# Side-chain requirements of a nanobody modelled against a LysM domain

A glutamate on an exposed strand lay at the centre of the site examined here, on a LysM domain-containing protein from Paenibacillus. All structures and binding effects described below were computed, and none was measured.

Target sequence: MLGGDLDAYASSDHTPIEYSVEIVNGDTLWSIASKHVHKGQDVREYIYNLKKVNGLKSSILQEGQTLRLP

Starting nanobody (VHH): QVQLVESGGGSVQAGGSLRLSCAASGNTSSIRLMGWFRQAPGKEREGVAALNIRKRKAYYADSVKGRFTVSLDNAKNTVYLQMNSLKPEDTALYYCAAASRVISPRHFDEDVYNYWGQGTQVTVSA

Here is the predicted structure of the unmutated complex.
Amino acid sequence: MLGGDLDAYASSDHTPIEYSVEIVNGDTLWSIASKHVHKGQDVREYIYNLKKVNGLKSSILQEGQTLRLP
Amino acid sequence: QVQLVESGGGSVQAGGSLRLSCAASGNTSSIRLMGWFRQAPGKEREGVAALNIRKRKAYYADSVKGRFTVSLDNAKNTVYLQMNSLKPEDTALYYCAAASRVISPRHFDEDVYNYWGQGTQVTVSA
Repeated sequence: MLGGDLDAYASSDHTPIEYSVEIVNGDTLWSIASKHVHKGQDVREYIYNLKKVNGLKSSILQEGQTLRLP
Repeated sequence: QVQLVESGGGSVQAGGSLRLSCAASGNTSSIRLMGWFRQAPGKEREGVAALNIRKRKAYYADSVKGRFTVSLDNAKNTVYLQMNSLKPEDTALYYCAAASRVISPRHFDEDVYNYWGQGTQVTVSA
């Protein structure tokens, strides 16, 4: 029986897929986090991680900016 | 609200060409991503091509790369799918879809798309 699942099958399968969104006018960190937070996850914690992975020093978002999702 | 209407489908012999059109109307300024999907008999619907409108970046499924080209006519709010070197395997109902935001790399994920056309049939005979 295969000991692992298919995700451990190849080296490229061990690399997590990095998702990103392009900012549209009217987006906020709250609105982005609310749409992408997983069930049961704290939205404020998601915003913290969102700022961290993107190196954000402020909450200002610019249209067309690419925001990596944690 | 956006409405999408596909046209340009039809029957063609293998090796031939067709150009599909997807005319968008309504709040078209909100569209950021256009996609082409297809569903062959007995198969699940699959992504074929997509276009990031703002960045003018196109994406293609491996099965159509080099044969299909997506393009945009902003003045007509129309996206085209040029299909060359058609094969019987390309026979399917082709759908146009539009999304109000881009989420990478989910350009072929149906759940990203907010609006869908009715589909246009493409039939490629051997």

Numbering was sequential along each chain, and residues belong to the nanobody unless assigned to the target. In the starting model, the central glutamate, target Glu22, formed a hydrogen bond with Asn52 and a salt bridge with Lys55, both in CDR2. CDR3 ran alongside the same strand, with Val102 and Ser104 pairing backbone to backbone with target Glu22 and Ser20, respectively. Arg32 and Arg54 formed salt bridges with target Glu63, and Arg101 with target Asp27. Each variant was built on the best design so far, termed the baseline, and compared with it.

## 1. p.Arg56Gly and p.Arg106Leu

Of the starting design and the p.Arg56Gly, p.Arg106Leu variant, the better predicted binder was the variant. In CDR3, Leu106 rested against target Tyr19 as arginine had, offering the ring an uncharged, hydrophobic partner. Position 56 made no lasting contact in either form, but neighbouring Lys55 gained a hydrogen bond to the backbone of target Gly64, perhaps because glycine let CDR2 adjust. The contributions could not be separated, and both mutations entered the baseline.

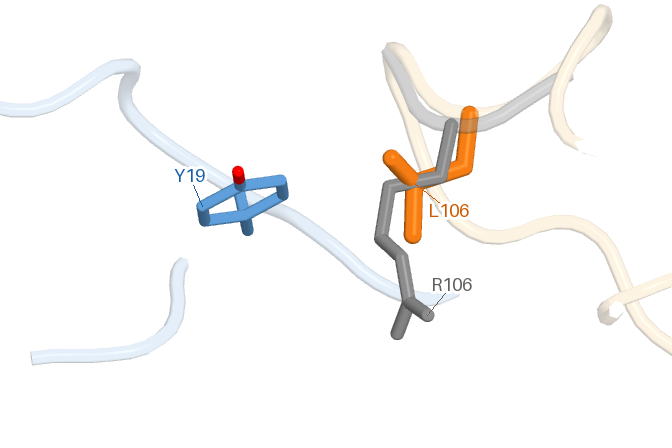
The p.Arg106Leu mutation beside target Tyr19, with the old side chain in gray, the new in orange and the target residue in blue. Only one of the repeated predictions is pictured each time, with dashes for its possible hydrogen bonds; some don't hold up in repeat predictions, and the text doesn't count them.

## 2. p.Ser104Arg and p.Leu106Pro

Combining p.Ser104Arg with p.Leu106Pro gave a far worse predicted binder. Ser104 had paired with the backbone of target Ser20, and Leu106 had lain against target Tyr19, but the variant could not be placed reliably. Proline restricts the backbone and may have distorted CDR3, although the long, charged arginine could also have been responsible.

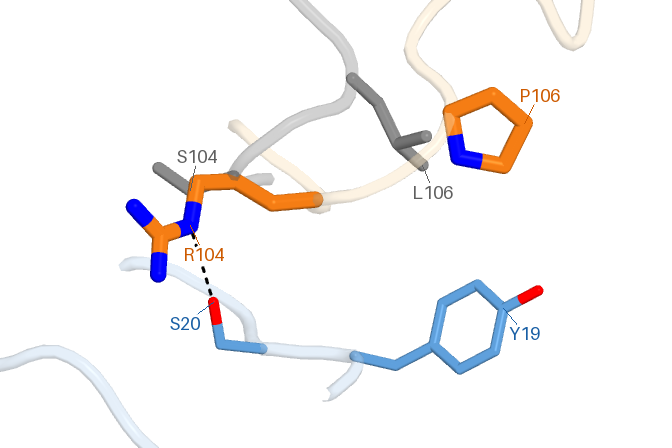
The p.Ser104Arg and p.Leu106Pro mutations with target Tyr19 and Ser20.

## 3. p.Asn52Lys, p.Ala58Thr and p.Asp111Gly

Relative to the baseline, p.Asn52Lys, p.Ala58Thr and p.Asp111Gly seemed to leave predicted complex formation unaffected. Lys52 replaced the asparagine's hydrogen bond to target Glu22 with a salt bridge, while positions 58 and 111 remained without steady contacts. A further positive charge may have added little where Lys55 already paired with the carboxylate. The variant was not retained.

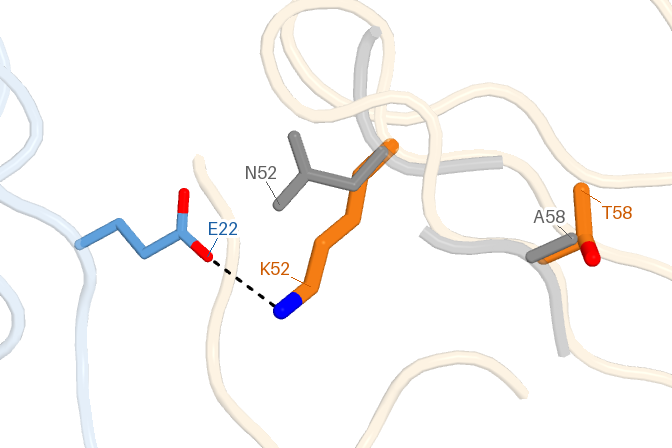
The p.Asn52Lys and p.Ala58Thr mutations with target Glu22.

## 4. p.Lys55Tyr and p.Pro105Trp

Between the baseline and the p.Lys55Tyr, p.Pro105Trp variant, the better predicted binder was the baseline, by a wide margin. Lys55 had formed a salt bridge with target Glu22 and hydrogen bonds to target Gly64 and Thr66, while Pro105 had nestled against target Ile17 and Tyr19. No dependable complex emerged. Loss of the lysine's charge and the bulk of tryptophan were both plausible causes.

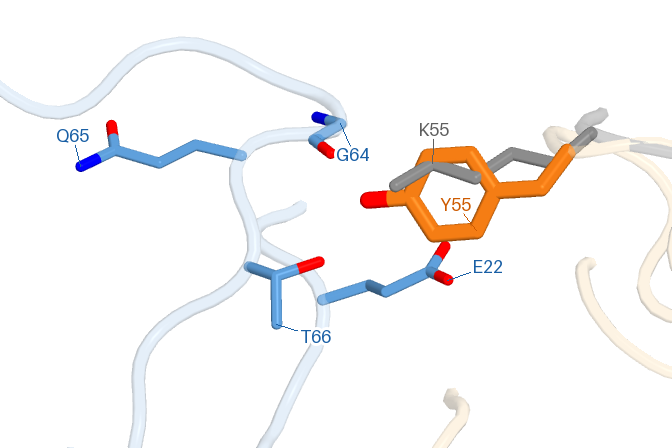
The p.Lys55Tyr mutation, overlaid on the baseline pose, with target Glu22, Gly64, Gln65 and Thr66.

## 5. p.Asn52Arg and p.Gly56Gln

The pair p.Asn52Arg and p.Gly56Gln produced a worse binder in the model. Arg52 formed a salt bridge with target Glu22 in place of the hydrogen bond, but Lys55 lost its packing and salt bridge there, along with its bond to target Gly64. Gln56, like glycine, had no stable partner. Arginine may have displaced Lys55, or glutamine may have reduced the flexibility that positioned it.

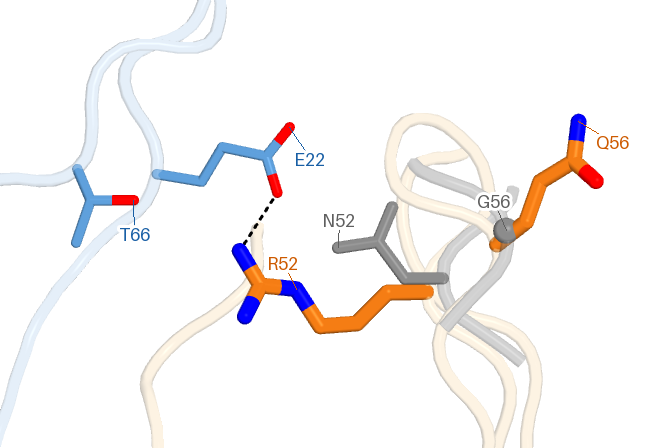
The p.Asn52Arg and p.Gly56Gln mutations with target Glu22 and Thr66.

## 6. p.Arg54Asn, p.Lys55Arg and p.Leu106Pro

Against the baseline, p.Arg54Asn, p.Lys55Arg and p.Leu106Pro were predicted to disfavor complex formation strongly. The variant's orientation was unresolved. Asparagine lacked the charge with which Arg54 had engaged target Glu63, arginine altered the shape of the group serving target Glu22, Gly64 and Thr66, and proline again replaced the leucine on target Tyr19. Any of these could have mattered.

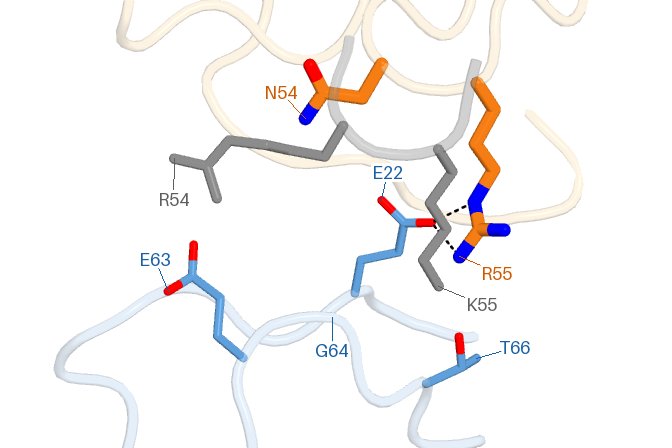
The p.Lys55Arg and p.Arg54Asn mutations with target Glu22, Glu63, Gly64 and Thr66.

## 7. p.Arg32Gly, p.Ser100Thr and p.Ser104Lys

Of the baseline and the p.Arg32Gly, p.Ser100Thr, p.Ser104Lys variant, the baseline was expected to bind far better. No credible arrangement was found for the variant. Glycine removed the CDR1 side chain that had leaned on target Val24 and paired with target Glu63, whereas Ser100 had only grazed that valine. Lys104 also put a positive charge opposite target Ser20, possibly unsettling the backbone pairing.

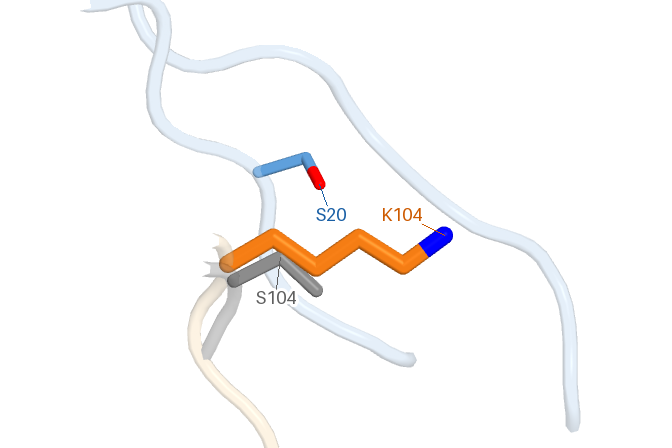
The p.Ser104Lys mutation with target Ser20.

## 8. p.Arg32Glu, p.Ser100Asn, p.Ser104Arg and p.Pro105Leu

Together, p.Arg32Glu, p.Ser100Asn, p.Ser104Arg and p.Pro105Leu yielded a much poorer predicted binder. Its contacts could not be assigned with confidence. Charge reversal at position 32 would be expected to repel target Glu63, and the CDR3 mutations altered the residues facing target Ile17, Tyr19 and Ser20, so both regions may have suffered.

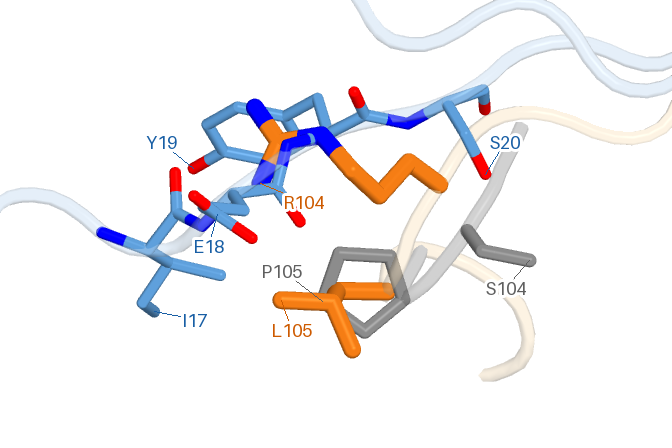
The p.Ser104Arg and p.Pro105Leu mutations, overlaid on the baseline pose, with target Ile17, Glu18, Tyr19 and Ser20.

## 9. p.Arg54Ser, p.Ser100Lys and p.Pro105Arg

Compared with the baseline, p.Arg54Ser, p.Ser100Lys and p.Pro105Arg appeared to disfavor the modelled complex greatly. No trustworthy binding mode remained. Serine could not preserve the salt bridge to target Glu63, and the other mutations introduced charges near hydrophobic side chains, Lys100 by target Val24 and Arg105 by target Ile17 and Tyr19, which may have been a poor match.

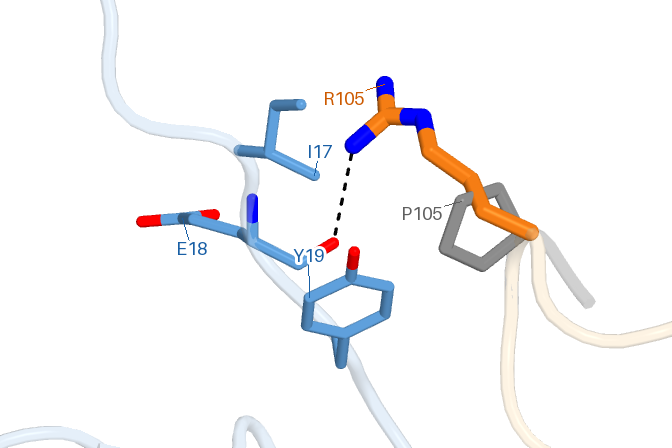
The p.Pro105Arg mutation with target Ile17, Glu18 and Tyr19.

## 10. p.Ala58Thr, p.Ser100Leu and p.Asp111Gly

Between the baseline and the p.Ala58Thr, p.Ser100Leu, p.Asp111Gly variant, the better computed binder was the variant. The contacts did not explain this: Leu100 merely brushed target Val24, as serine had, positions 58 and 111 stayed unengaged, and Arg101 lost a hydrogen bond to the backbone of target Glu22. Thr58 and Gly111 had brought no gain in variant 3, which pointed tentatively to leucine, although Lys52 confounded that comparison. All three mutations were carried forward.

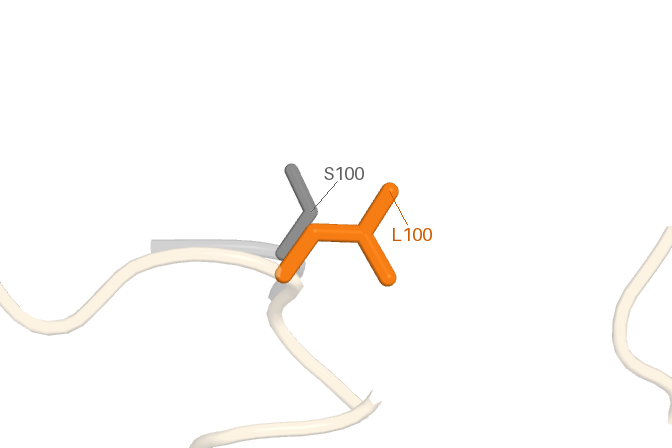
The p.Ser100Leu mutation, with no target residue near enough to draw.

## 11. p.Asn52Phe, p.Ser104Tyr and p.Leu106Phe

The aromatic set p.Asn52Phe, p.Ser104Tyr and p.Leu106Phe gave a far weaker predicted binder. It adopted no well-defined position on the target. Phe52 could not donate the asparagine's hydrogen bond to target Glu22, and the new CDR3 rings may have fitted poorly where serine and leucine had met target Ser20 and Tyr19.

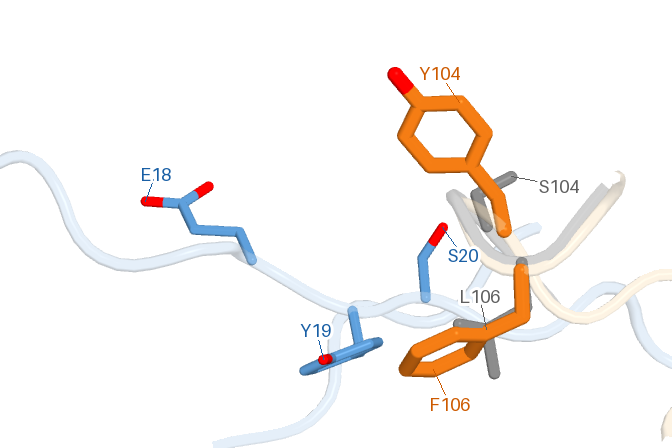
The p.Ser104Tyr and p.Leu106Phe mutations, overlaid on the baseline pose, with target Glu18, Tyr19 and Ser20.

## 12. p.Ile53Thr, p.Asp109Ser, p.Glu110Thr and p.Gly111Thr

Relative to the baseline, p.Ile53Thr, p.Asp109Ser, p.Glu110Thr and p.Gly111Thr were predicted to favor complex formation. None of these positions touched the target consistently, before or after, but Arg101 recovered its hydrogen bond to the backbone of target Glu22. The effect was presumably indirect, through loop conformation or reduced negative charge on a binder facing an acidic site. All four mutations joined the baseline.

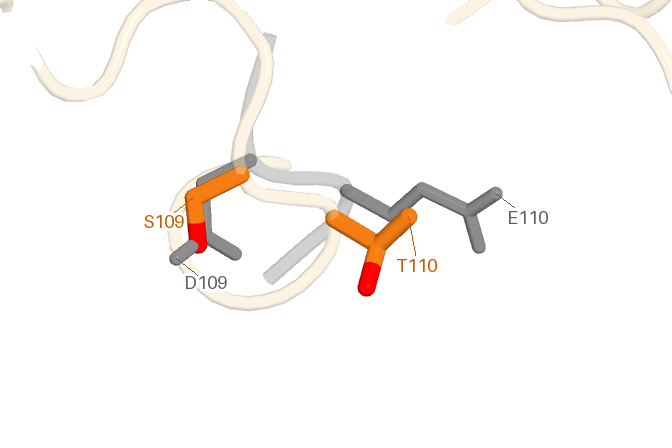
The p.Asp109Ser and p.Glu110Thr mutations, with no target residue near enough to draw.

## 13. p.Ser104Thr and p.Pro105Leu

Of the baseline and the p.Ser104Thr, p.Pro105Leu variant, the baseline was by far the better predicted binder. Thr104 preserved the backbone pairing with target Ser20 and added packing and further hydrogen bonding there. Leu105, however, kept target Tyr19 without reaching target Ile17, and Arg101 lost its bond to the backbone of target Glu22. Proline's compact, rigid ring may have mattered more than the added contacts, though neither mutation was tested alone.

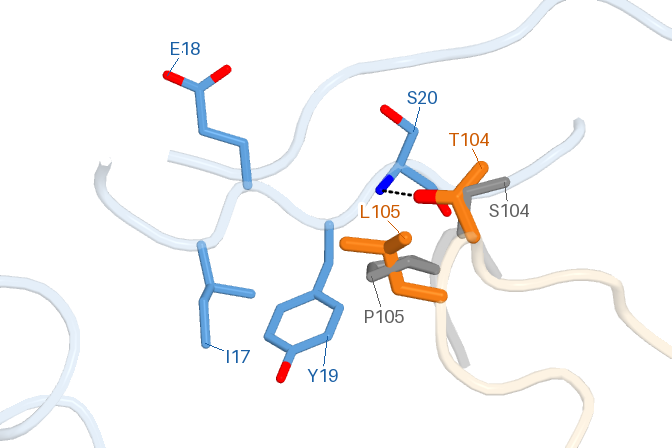
The p.Ser104Thr and p.Pro105Leu mutations with target Ile17, Glu18, Tyr19 and Ser20.

## 14. p.Arg101His and p.Ser104His

Introducing p.Arg101His and p.Ser104His brought essentially no change in predicted binding. Arg101 had bonded to target Asp27 and the backbone of target Glu22, while lying near the like charge of target Lys35. His101 instead packed against target Val21, Val24 and Asp27, hydrogen bonding to the last. His104 kept the pairing with target Ser20 and added packing and a hydrogen bond at target Glu22, so a larger residue could fit here. These gains were perhaps offset as Lys55 lost its bond to target Gly64 and Ile103 left target Val21. The baseline was kept.

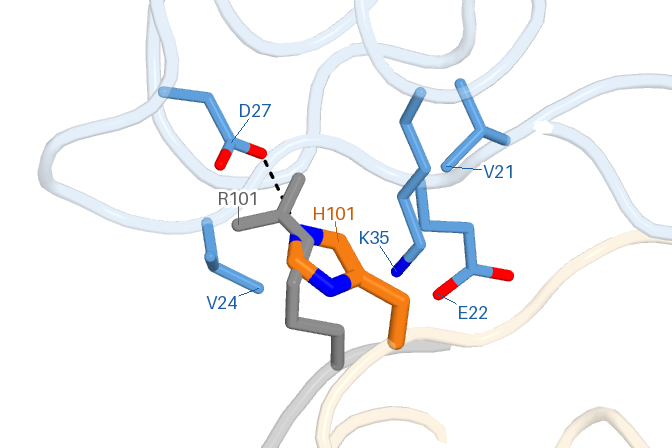
The p.Arg101His mutation with target Val21, Glu22, Val24, Asp27 and Lys35.

## 15. p.Ile103Val and p.Pro105Leu

Against the baseline, p.Ile103Val and p.Pro105Leu seemed to disfavor the computed complex severely. The variant's placement was uncertain. Valine shortened the side chain that had rested on target Val21, and leucine replaced the ring lying against target Ile17 and Tyr19. Since both residues remained hydrophobic, shape or backbone rigidity probably mattered in this segment.

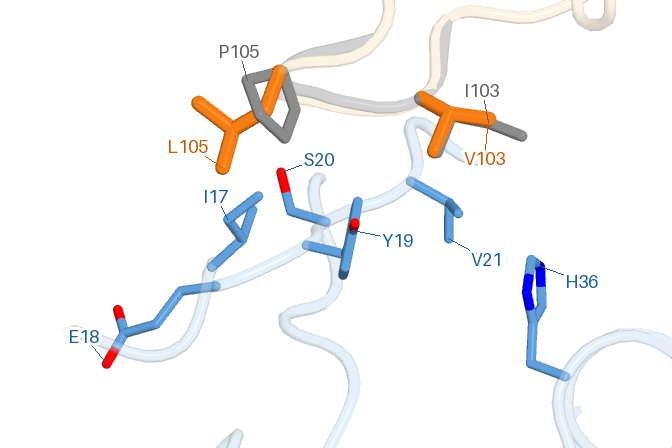
The p.Pro105Leu and p.Ile103Val mutations, overlaid on the baseline pose, with target residues including Ile17, Tyr19, Val21 and His36.

## 16. p.Thr53Val, p.His107Tyr, p.Ser109Asn and p.Thr110Glu

Between the baseline and the variant carrying p.Thr53Val, p.His107Tyr, p.Ser109Asn and p.Thr110Glu, neither was clearly the better predicted binder. These positions lacked persistent target contacts in both designs, although Arg101 lost its bond to the backbone of target Glu22. Neither that bond nor an uncharged residue 110 therefore appeared essential. The mutations were not carried forward.

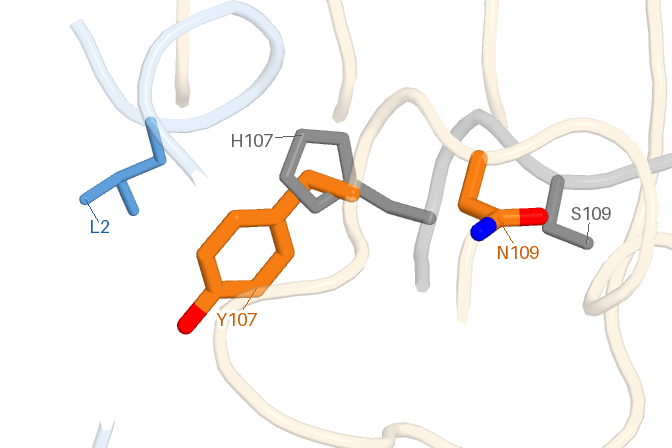
The p.His107Tyr and p.Ser109Asn mutations with target Leu2.

## 17. p.Asn52Arg, p.Thr58Ala, p.Phe108Gly and p.Thr110Glu

The combination of p.Asn52Arg, p.Thr58Ala, p.Phe108Gly and p.Thr110Glu made a far worse predicted binder. No reliable geometry was obtained, although among the replaced residues only Asn52 had held a steady contact, with target Glu22. Arginine may have competed with Lys55, as proposed for variant 5, and removing the Phe108 ring may have deprived CDR3 of internal support.

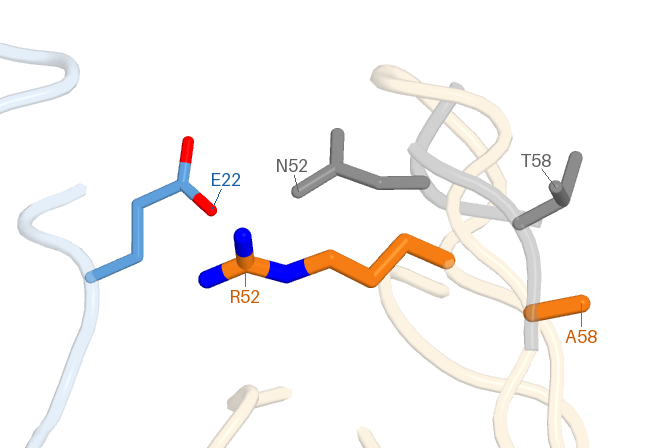
The p.Asn52Arg and p.Thr58Ala mutations with target Glu22.

## The resulting design and the preferences of the site

Variant 12 was the best design overall, with a confidently modelled interface and far better predicted binding than the start. It differed from the starting nanobody by p.Ile53Thr, p.Arg56Gly, p.Ala58Thr, p.Ser100Leu, p.Arg106Leu, p.Asp109Ser, p.Glu110Thr and p.Asp111Thr.

Final sequence: QVQLVESGGGSVQAGGSLRLSCAASGNTSSIRLMGWFRQAPGKEREGVAALNTRKGKTYYADSVKGRFTVSLDNAKNTVYLQMNSLKPEDTALYYCAAALRVISPLHFSTTVYNYWGQGTQVTVSA

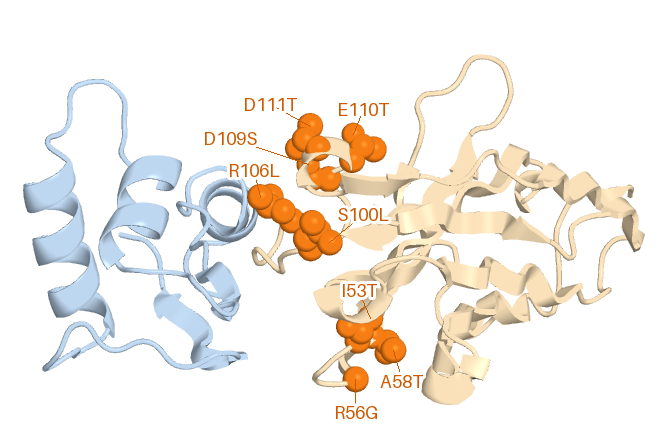
The whole final complex, with the target in pale blue, the nanobody in pale orange and side chains that differ from the start as orange spheres.

Because mutations always came in groups, preferences at single positions remained inferences. The predictions favored positive or hydrogen-bonding partners for the target's acidic residues: Arg32 and Arg54 for target Glu63, Asn52 and Lys55 for target Glu22, and Arg101 for target Asp27, although His101 was tolerated alongside His104. They also favored backbone pairing through Val102 and Ser104, supported by hydrophobic packing of Ile103 on target Val21, Pro105 on target Ile17 and Tyr19, and Leu106 on that same tyrosine.

Predicted binding fell in every variant that replaced Arg32, Arg54, Lys55 or Pro105, or that introduced arginine or phenylalanine at 52, arginine or lysine at 104, or proline at 106. The predictions instead favored preserving this core and adjusting its margins, with glycine at 56, leucine at 100 and 106, and small, neutral polar side chains at 53, 58 and 109 to 111.